Design review of a nanobody against a polymerase beta nucleotidyltransferase domain-containing protein

The starting design is a 112-residue nanobody that sits against the end of a helix and the neighbouring loops of its target, a polymerase beta nucleotidyltransferase domain-containing protein from Pseudomonadota. All structures and binding outcomes here are computed predictions, not measurements.

Target sequence, possibly a single domain of the protein: MNIEDMKNAVAKWAVTEPIIRKAYVFGSRVRGTHKPNSDLDVAVEIYTLLGDENPLTTWICEAQRLKASIAGIVPMIIDLYWYGGAIETPCVHAGLQDGNIMVFDAEAALPT

Starting nanobody: EVQLVESGGGLVQAGGSLRLSCVASGITLSDYMGAWYRQPPGNERDWVATILGGTTYYADSVKGRFTVSRDNAKNTLYLQMNSLEPEDTATYYCWDTKNQIWGQGTLVTVSS

Predicted starting complex, target first:
Amino acid sequence: MNIEDMKNAVAKWAVTEPIIRKAYVFGSRVRGTHKPNSDLDVAVEIYTLLGDENPLTTWICEAQRLKASIAGIVPMIIDLYWYGGAIETPCVHAGLQDGNIMVFDAEAALPT
Amino acid sequence: EVQLVESGGGLVQAGGSLRLSCVASGITLSDYMGAWYRQPPGNERDWVATILGGTTYYADSVKGRFTVSRDNAKNTLYLQMNSLEPEDTATYYCWDTKNQIWGQGTLVTVSS
Repeated sequence: MNIEDMKNAVAKWAVTEPIIRKAYVFGSRVRGTHKPNSDLDVAVEIYTLLGDENPLTTWICEAQRLKASIAGIVPMIIDLYWYGGAIETPCVHAGLQDGNIMVFDAEAALPT
Repeated sequence: EVQLVESGGGLVQAGGSLRLSCVASGITLSDYMGAWYRQPPGNERDWVATILGGTTYYADSVKGRFTVSRDNAKNTLYLQMNSLEPEDTATYYCWDTKNQIWGQGTLVTVSS
């Protein structure tokens, strides 16, 4: 599966999930340093569900469901991460800074 | 009072058509992501269709039969359902990403 197919598969997944604000592919497969059996690293920014205090609360409650959902659609082993910015998620932030491709933005059609 | 209200459900024979409407009350729908989901009896809620910035996406099970659309002048999200099958029997829900709210649902029953 090439990187374009991976991008399209992750985007196809993200449109089915109402809580996903943005999705990124990153890690060794984006940098071209991966082994043949490397996982695909995916990071998501999410909305806070009604009744939750913040996106971390929503992530804690939804992470297992989201991981099962993407595994059912994307034909690869996925490492799925929540991205909450440099302070909340510094390791994911560093990984995204090393190279990423944004594959989905729920707000892409917003007027500017 | 802020809510999304689905309508247009009912009993229909297999092969028939229905158009569902989702009218926003107390809020204005936007041009970015809106979606339809359905909950078959005794099952979990499944994704059906998404409209994002004029682009439409469909679950494989409904592709070619269902059409999602939006009319912002009427503050309404639509789902046109053609060639209905008994497997389409479910309560249908709409989602609007800008306002982060669900509709209350409308029941569609497809008889063989």

Residues are numbered sequentially along each chain, not by an antibody scheme. The binder's framework residues Tyr37 and Trp102 join Trp95 of CDR3 around target Pro18. Tyr37 also hydrogen bonds to the backbone of target Thr16, a residue that framework Trp47 leans against. In CDR2, Thr50 hydrogen bonds to the backbone of target Val15, Tyr57 rests against that valine, and Leu52 meets target Ala106. Thr97 and Gln100 of CDR3 lie against target Tyr47, and Tyr32 of CDR1 touches target Glu107. Each variant is made from, and compared with, the best design so far, called the working design.

Variant 1. On this prediction, arginine in place of Thr97 in CDR3 would make binding stronger. Threonine touches only target Tyr47. Arginine keeps that contact, adds target Pro18 and Phe104, and hydrogen bonds to the backbone of target Ala14, Val15, Glu17 and Ile20. Carbonyl oxygens exposed at a helix end suit a positively charged hydrogen bond donor, which probably explains the gain. Binder Thr50 loses its hydrogen bond and Tyr32 leaves target Glu107, while Gln100 gains target Ile19. Arg97 enters the working design.

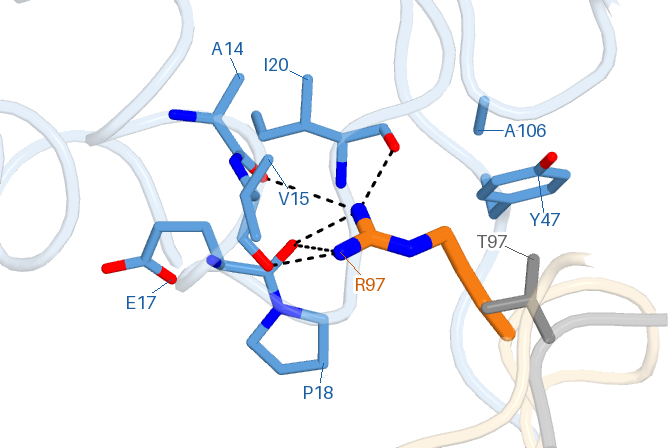
Arginine (orange) in place of Thr97 (gray), with target residues in blue, including Ala14, Val15, Glu17 and Ile20. These views use one predicted model apiece and draw its polar contacts as dashes; the text goes by what most predictions agree on, which may be fewer bonds.

Variant 2. I'd call asparagine in place of Tyr32 in CDR1 a predicted loser for binding. The tyrosine now lies against target Leu110 and Pro111. Asparagine exchanges those contacts for a hydrogen bond to the backbone of target Ala108, and binder Gln100 loses target Ile19. The new bond apparently does not repay the lost nonpolar contact, so Tyr32 stays.

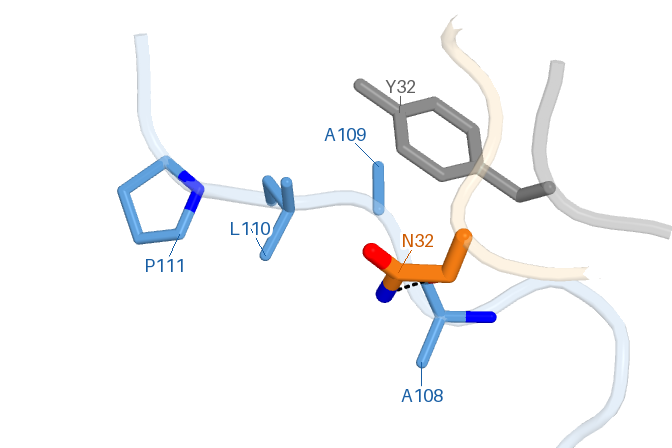
Asparagine in place of Tyr32, with target Ala108, Leu110 and Pro111.

Variant 3. For valine in place of Trp95 and tryptophan in place of Gln100, both in CDR3, the predicted consequence is a large loss of binding. In the working design, Trp95 covers target Pro18, while Gln100 hydrogen bonds to that proline's backbone and touches target Ile19 and Tyr47. The variant cannot be placed reliably on the target. Less cover for the proline or excess bulk beside it could be responsible. Neither substitution is kept.

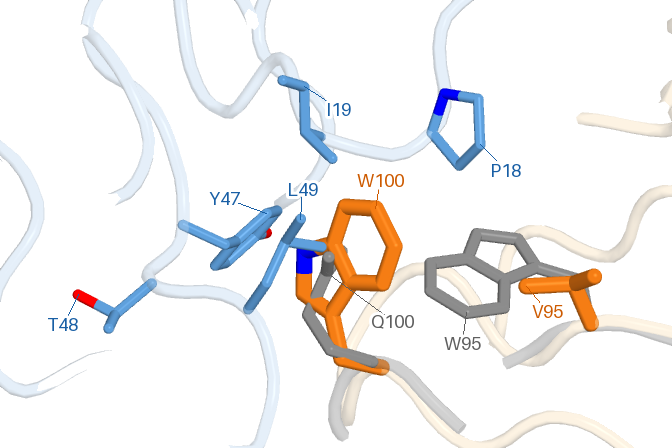
Valine in place of Trp95 and tryptophan in place of Gln100, with target Pro18, Ile19 and Tyr47.

Variant 4. Once histidine stands in place of Tyr32 and proline in place of Gly53 in CDR2, the predicted interaction is badly undermined. Beforehand, Tyr32 meets target Leu110 and Pro111, and Gly53 only grazes target Ala109. Afterwards, the model finds no dependable binding arrangement. Proline may forbid a backbone shape that glycine allows, but its effect cannot be separated from the histidine's. Both are dropped.

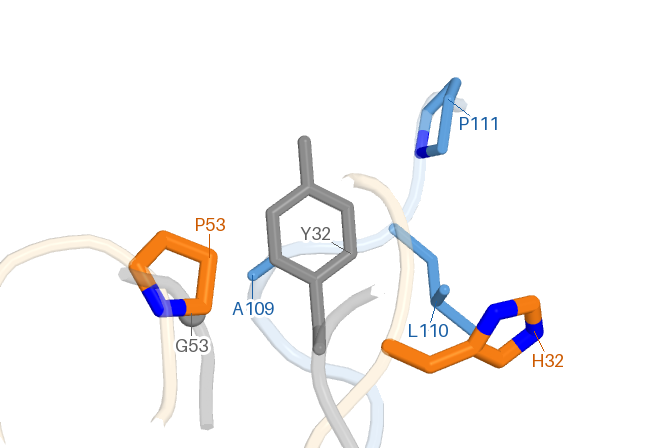
Histidine in place of Tyr32 and proline in place of Gly53, with target Ala109, Leu110 and Pro111.

Variant 5. Leucine in place of Met33 in CDR1, with valine in place of Arg97, sends predicted binding sharply downward. Met33 had rested on target Ala106, and Arg97 had bonded to the target backbone around the helix end. The variant's position is too uncertain to assign contacts. Valine's side chain cannot make those bonds, a likely cost, though leucine may contribute too. The working design stands.

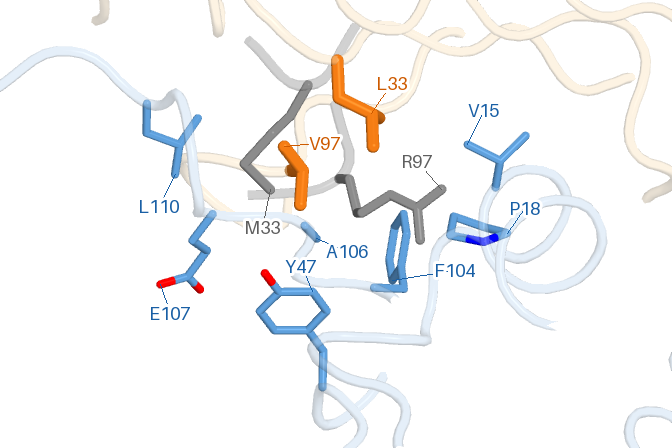
Leucine in place of Met33 and valine in place of Arg97, with target Val15, Pro18, Phe104 and Ala106.

Variant 6. On this prediction, proline in place of Tyr32 would make binding weaker. The contacts with target Leu110 and Pro111 disappear, and the proline finds no consistent partner. Like the asparagine result, this suggests that position 32 benefits from nonpolar bulk that reaches the target. Tyr32 is retained.

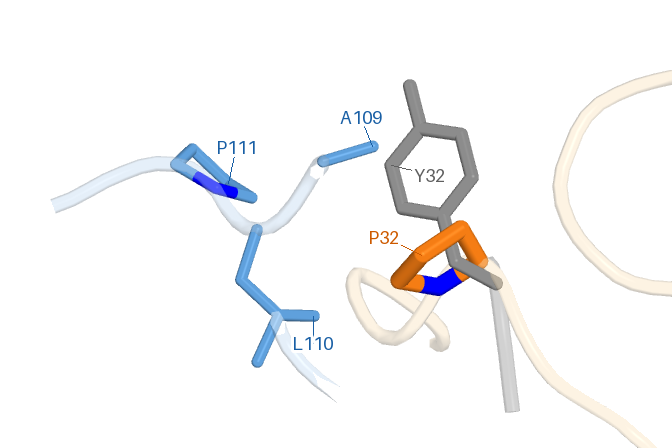
Proline in place of Tyr32, with target Ala109, Leu110 and Pro111.

Variant 7. I'd call valine in place of both Tyr32 and Gln100 a heavy loser for predicted binding. The pair removes the ring beside target Leu110 and Pro111 and the amide that bonds to the backbone of target Pro18. No trustworthy complex emerges, and either loss might be the cause. Both valines are discarded.

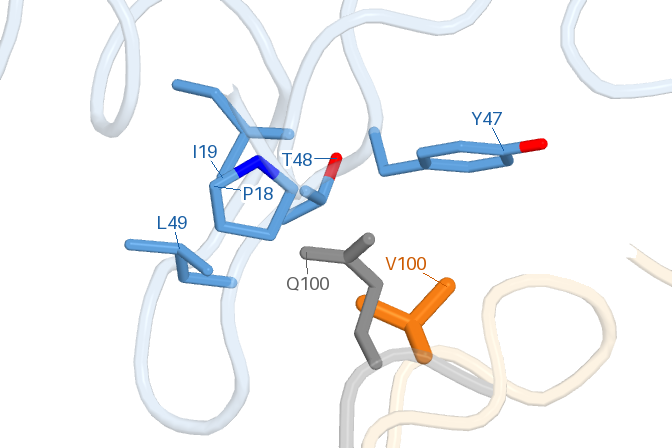
Valine in place of Gln100, with target Pro18, Ile19 and Tyr47.

Variant 8. With glutamate in place of Tyr32 and aspartate in place of Gly53, the computed consequence is a large loss of binding. The original residues face target Ala109, Leu110 and Pro111, and the variant has no reliable placement. Acidic side chains may be unwelcome beside this mostly nonpolar stretch, with target Glu107 nearby, but neither is tested alone. The working design is unchanged.

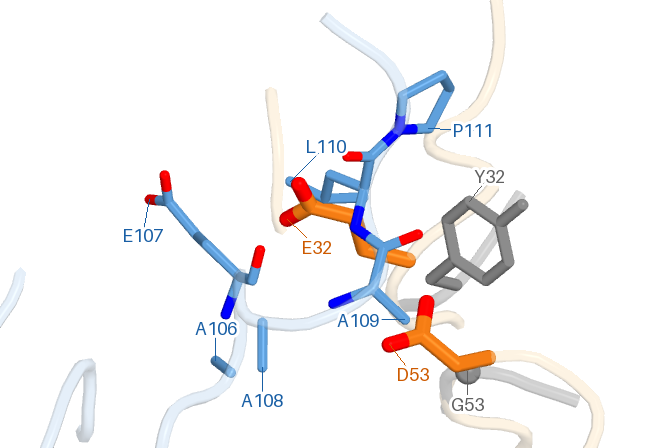
Glutamate in place of Tyr32 and aspartate in place of Gly53, laid onto the earlier design's pose beside target Ala106 to Pro111.

Variant 9. Once lysine stands in place of Asp31 in CDR1 and phenylalanine in place of Trp95, the predicted interaction is greatly strengthened. Neither residue at position 31 holds a steady contact. Phenylalanine meets target Pro18 as tryptophan does, and binder Arg97 loses its nonpolar contact with that proline. The contacts do not explain the gain. The smaller ring may fit better, or the charge reversal may suit nearby acidic target residues. Both substitutions join the working design.

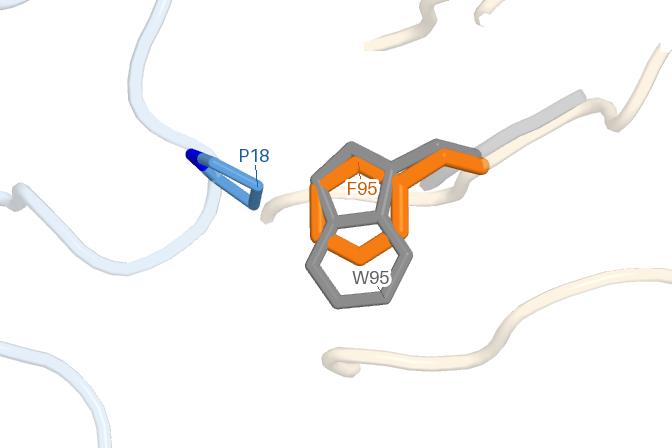
Phenylalanine in place of Trp95, with target Pro18.

Variant 10. Tyrosine in place of Leu52 in CDR2 moves predicted binding neither clearly up nor down. Leucine now lies against target Phe104. Tyrosine keeps that contact and adds hydrogen bonds to the backbone of target Asp105 and Ala108. Binder Tyr32 shifts from target Pro111 to Ala108, Met33 shifts from target Glu107 to Phe104, and framework Lys63 comes near the like charge of target Lys12. These changes may offset the new bonds. Leu52 stays.

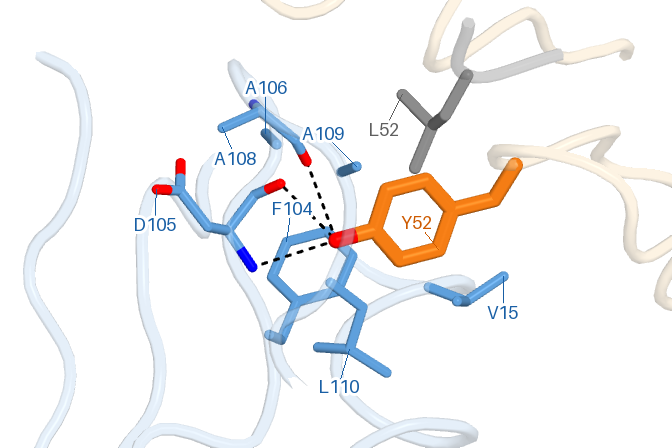
Tyrosine in place of Leu52, with target Phe104, Asp105 and Ala108.

Variant 11. On this prediction, isoleucine in place of Tyr32 together with tyrosine in place of Leu52 would make binding stronger. Position 32 moves from target Leu110 and Pro111 to Glu107 and Ala108. Tyr52 makes the same backbone bonds as in variant 10 and lies along target Phe104 and Asp105. Binder Met33 trades target Glu107 for Val15 and Phe104, and Lys63 again approaches target Lys12. Since Tyr52 alone is neutral, isoleucine appears to make the difference in its company, perhaps by fitting better beside the new ring. Both enter the working design.

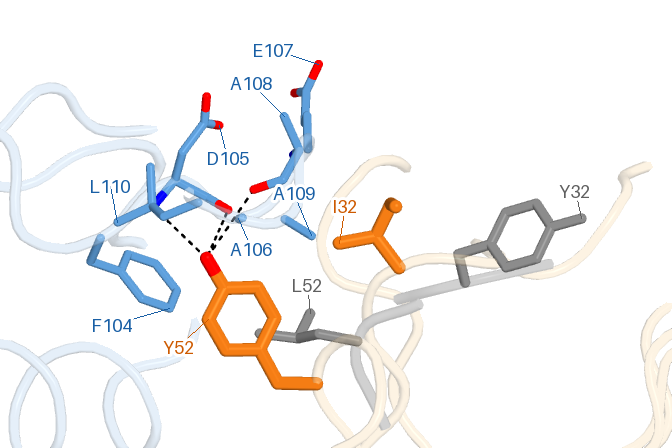
Isoleucine in place of Tyr32 and tyrosine in place of Leu52, with target Phe104, Asp105, Glu107 and Ala108.

Variant 12. I'd call leucine in place of Tyr52 with histidine in place of Tyr57, both in CDR2, a big loser for predicted binding. Leucine gives up the backbone bonds and only brushes target Phe104, Asp105 and Ala106. Histidine still meets target Val15, though its smaller, more polar ring may cover it less well. Binder Lys63 moves away from target Lys12, which evidently does not compensate. Both tyrosines stay.

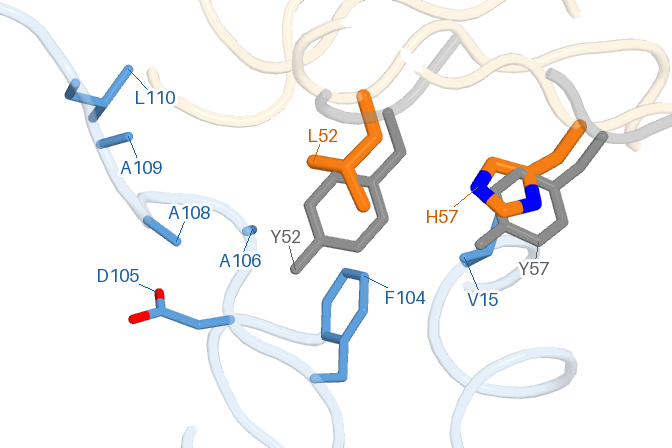
Leucine in place of Tyr52 and histidine in place of Tyr57, with target Val15, Phe104, Asp105 and Ala108.

Variant 13. For phenylalanine in place of Met33 and isoleucine in place of Tyr52, the modelled consequence is a large loss of binding. Phenylalanine keeps target Phe104 and Ala106 but loses Val15. Isoleucine forfeits the tyrosine's contacts and touches target Leu110 instead. Binder Ile32 and Lys98 both leave target Glu107. A new salt bridge between binder Asp60 and target Lys12 seems too little to offset these losses, and the pair is dropped.

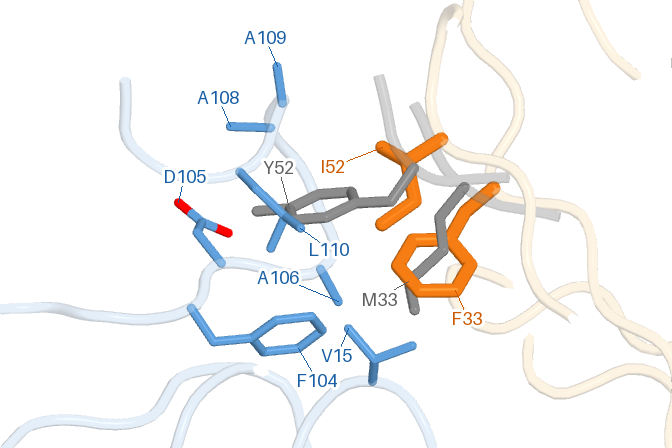
Phenylalanine in place of Met33 and isoleucine in place of Tyr52, with target Val15, Phe104, Ala106 and Leu110.

Variant 14. Once arginine stands in place of Lys98 in CDR3, the predicted interaction is undermined. Both side chains are positively charged and both lie against target Glu107, so the contacts offer no explanation. Lys98 remains.

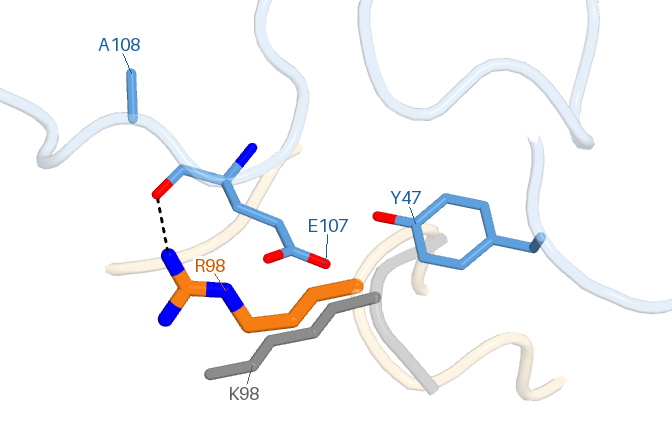
Arginine in place of Lys98, with target Tyr47, Glu107 and Ala108.

Variant 15. Leucine in place of Tyr52, with valine in place of Arg97, sends predicted binding downward. Leucine keeps only target Phe104, and valine only target Tyr47 and Ala106. Binder Thr50 regains its bond to the backbone of target Val15, while Lys98 loses target Glu107. Both substituted positions lose their backbone hydrogen bonds, which probably drives the decline. Neither substitution is kept.

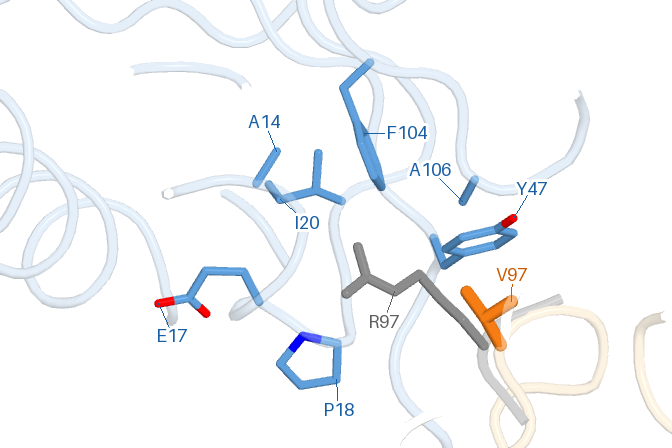
Valine in place of Arg97, with target Ala14, Glu17, Ile20, Tyr47 and Ala106.

Variant 16. On this prediction, leucine in place of Tyr52 with phenylalanine in place of Arg97 would make binding much weaker. The side chains that bond to the target backbone are again removed, and this time the complex cannot be modelled with confidence. As only position 97 differs from variant 15, a rigid ring seems to suit that polar site even less than valine. The working design holds.

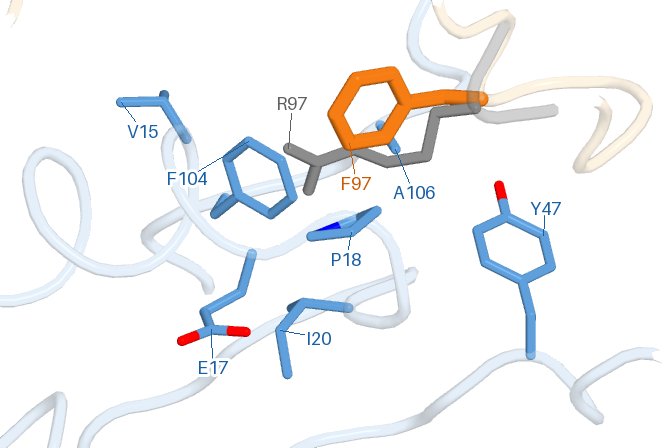
Phenylalanine in place of Arg97, with target Val15, Glu17, Pro18, Ile20 and Tyr47.

Variant 17. I'd call serine in place of Thr50 in CDR2 about neutral for predicted binding. Lacking threonine's methyl group, serine makes only faint contact with target Val15, but binder Tyr52 now reaches that valine and may compensate. Binder Ile32 loses target Glu107, and Met33 loses target Ala106. Thr50 stays.

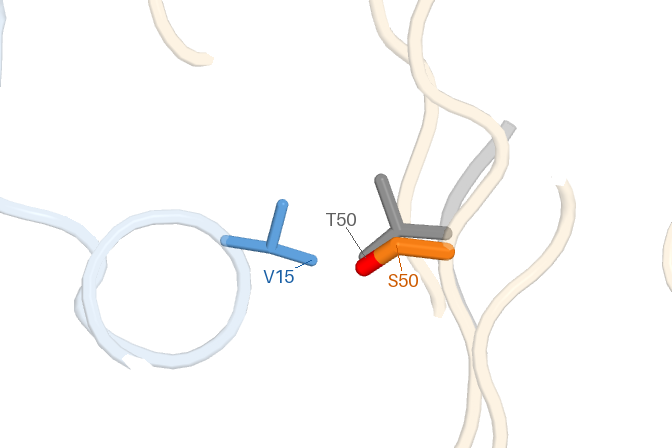
Serine in place of Thr50, with target Val15.

Variant 18. With leucine in place of Tyr52 and tryptophan in place of Phe95, the predicted consequence is a loss of binding. Leucine retains only target Phe104. Tryptophan still covers target Pro18 and adds a hydrogen bond to its backbone, but binder Met33 loses target Val15 and Arg97 loses target Phe104. The new bond seems not to repay these losses, although the blame cannot be assigned to one substitution. Both are dropped.

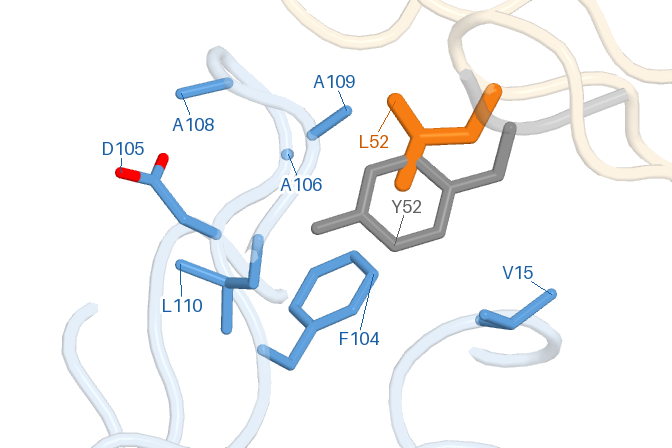
Leucine in place of Tyr52, with target Phe104, Asp105 and Ala108.

The best design overall is variant 11, which carries Lys31, Ile32, Tyr52, Phe95 and Arg97. It is predicted to bind far better than the starting design, and its interface is modelled with confidence.

Final nanobody: EVQLVESGGGLVQAGGSLRLSCVASGITLSKIMGAWYRQPPGNERDWVATIYGGTTYYADSVKGRFTVSRDNAKNTLYLQMNSLEPEDTATYYCFDRKNQIWGQGTLVTVSS

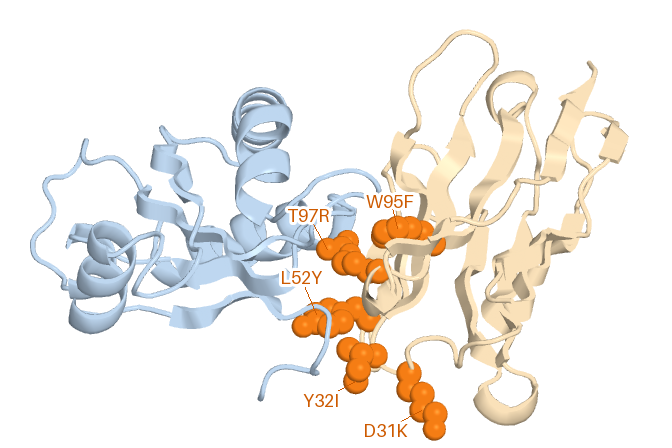
The whole final complex, with the target in pale blue, the binder in pale orange and the side chains that differ from the start as orange spheres.

The predictions favor a binder that hydrogen bonds to this target's exposed backbone and surrounds those bonds with nonpolar contact. The clearest case is arginine at binder position 97, reaching the backbone of target Ala14, Val15, Glu17 and Ile20. Tyrosine at 52 bonds to target Asp105 and Ala108, and brings a predicted gain when paired with isoleucine at 32. Target Pro18 is covered by binder Tyr37, Phe95 and Trp102, with Gln100 bonding to its backbone. Phe95 is favored together with Lys31, and their shares are unresolved. Around target Val15, the predictions support keeping binder Met33 and Tyr57, though neither is changed alone, and they tolerate serine or threonine at 50.

The predictions disfavor asparagine or proline at binder position 32 and arginine at 98. With less certainty, because the evidence comes from paired substitutions, they also argue against nonpolar side chains at 97 or 100, valine at 95, proline or aspartate at 53, and giving up Tyr52 once Ile32 is present.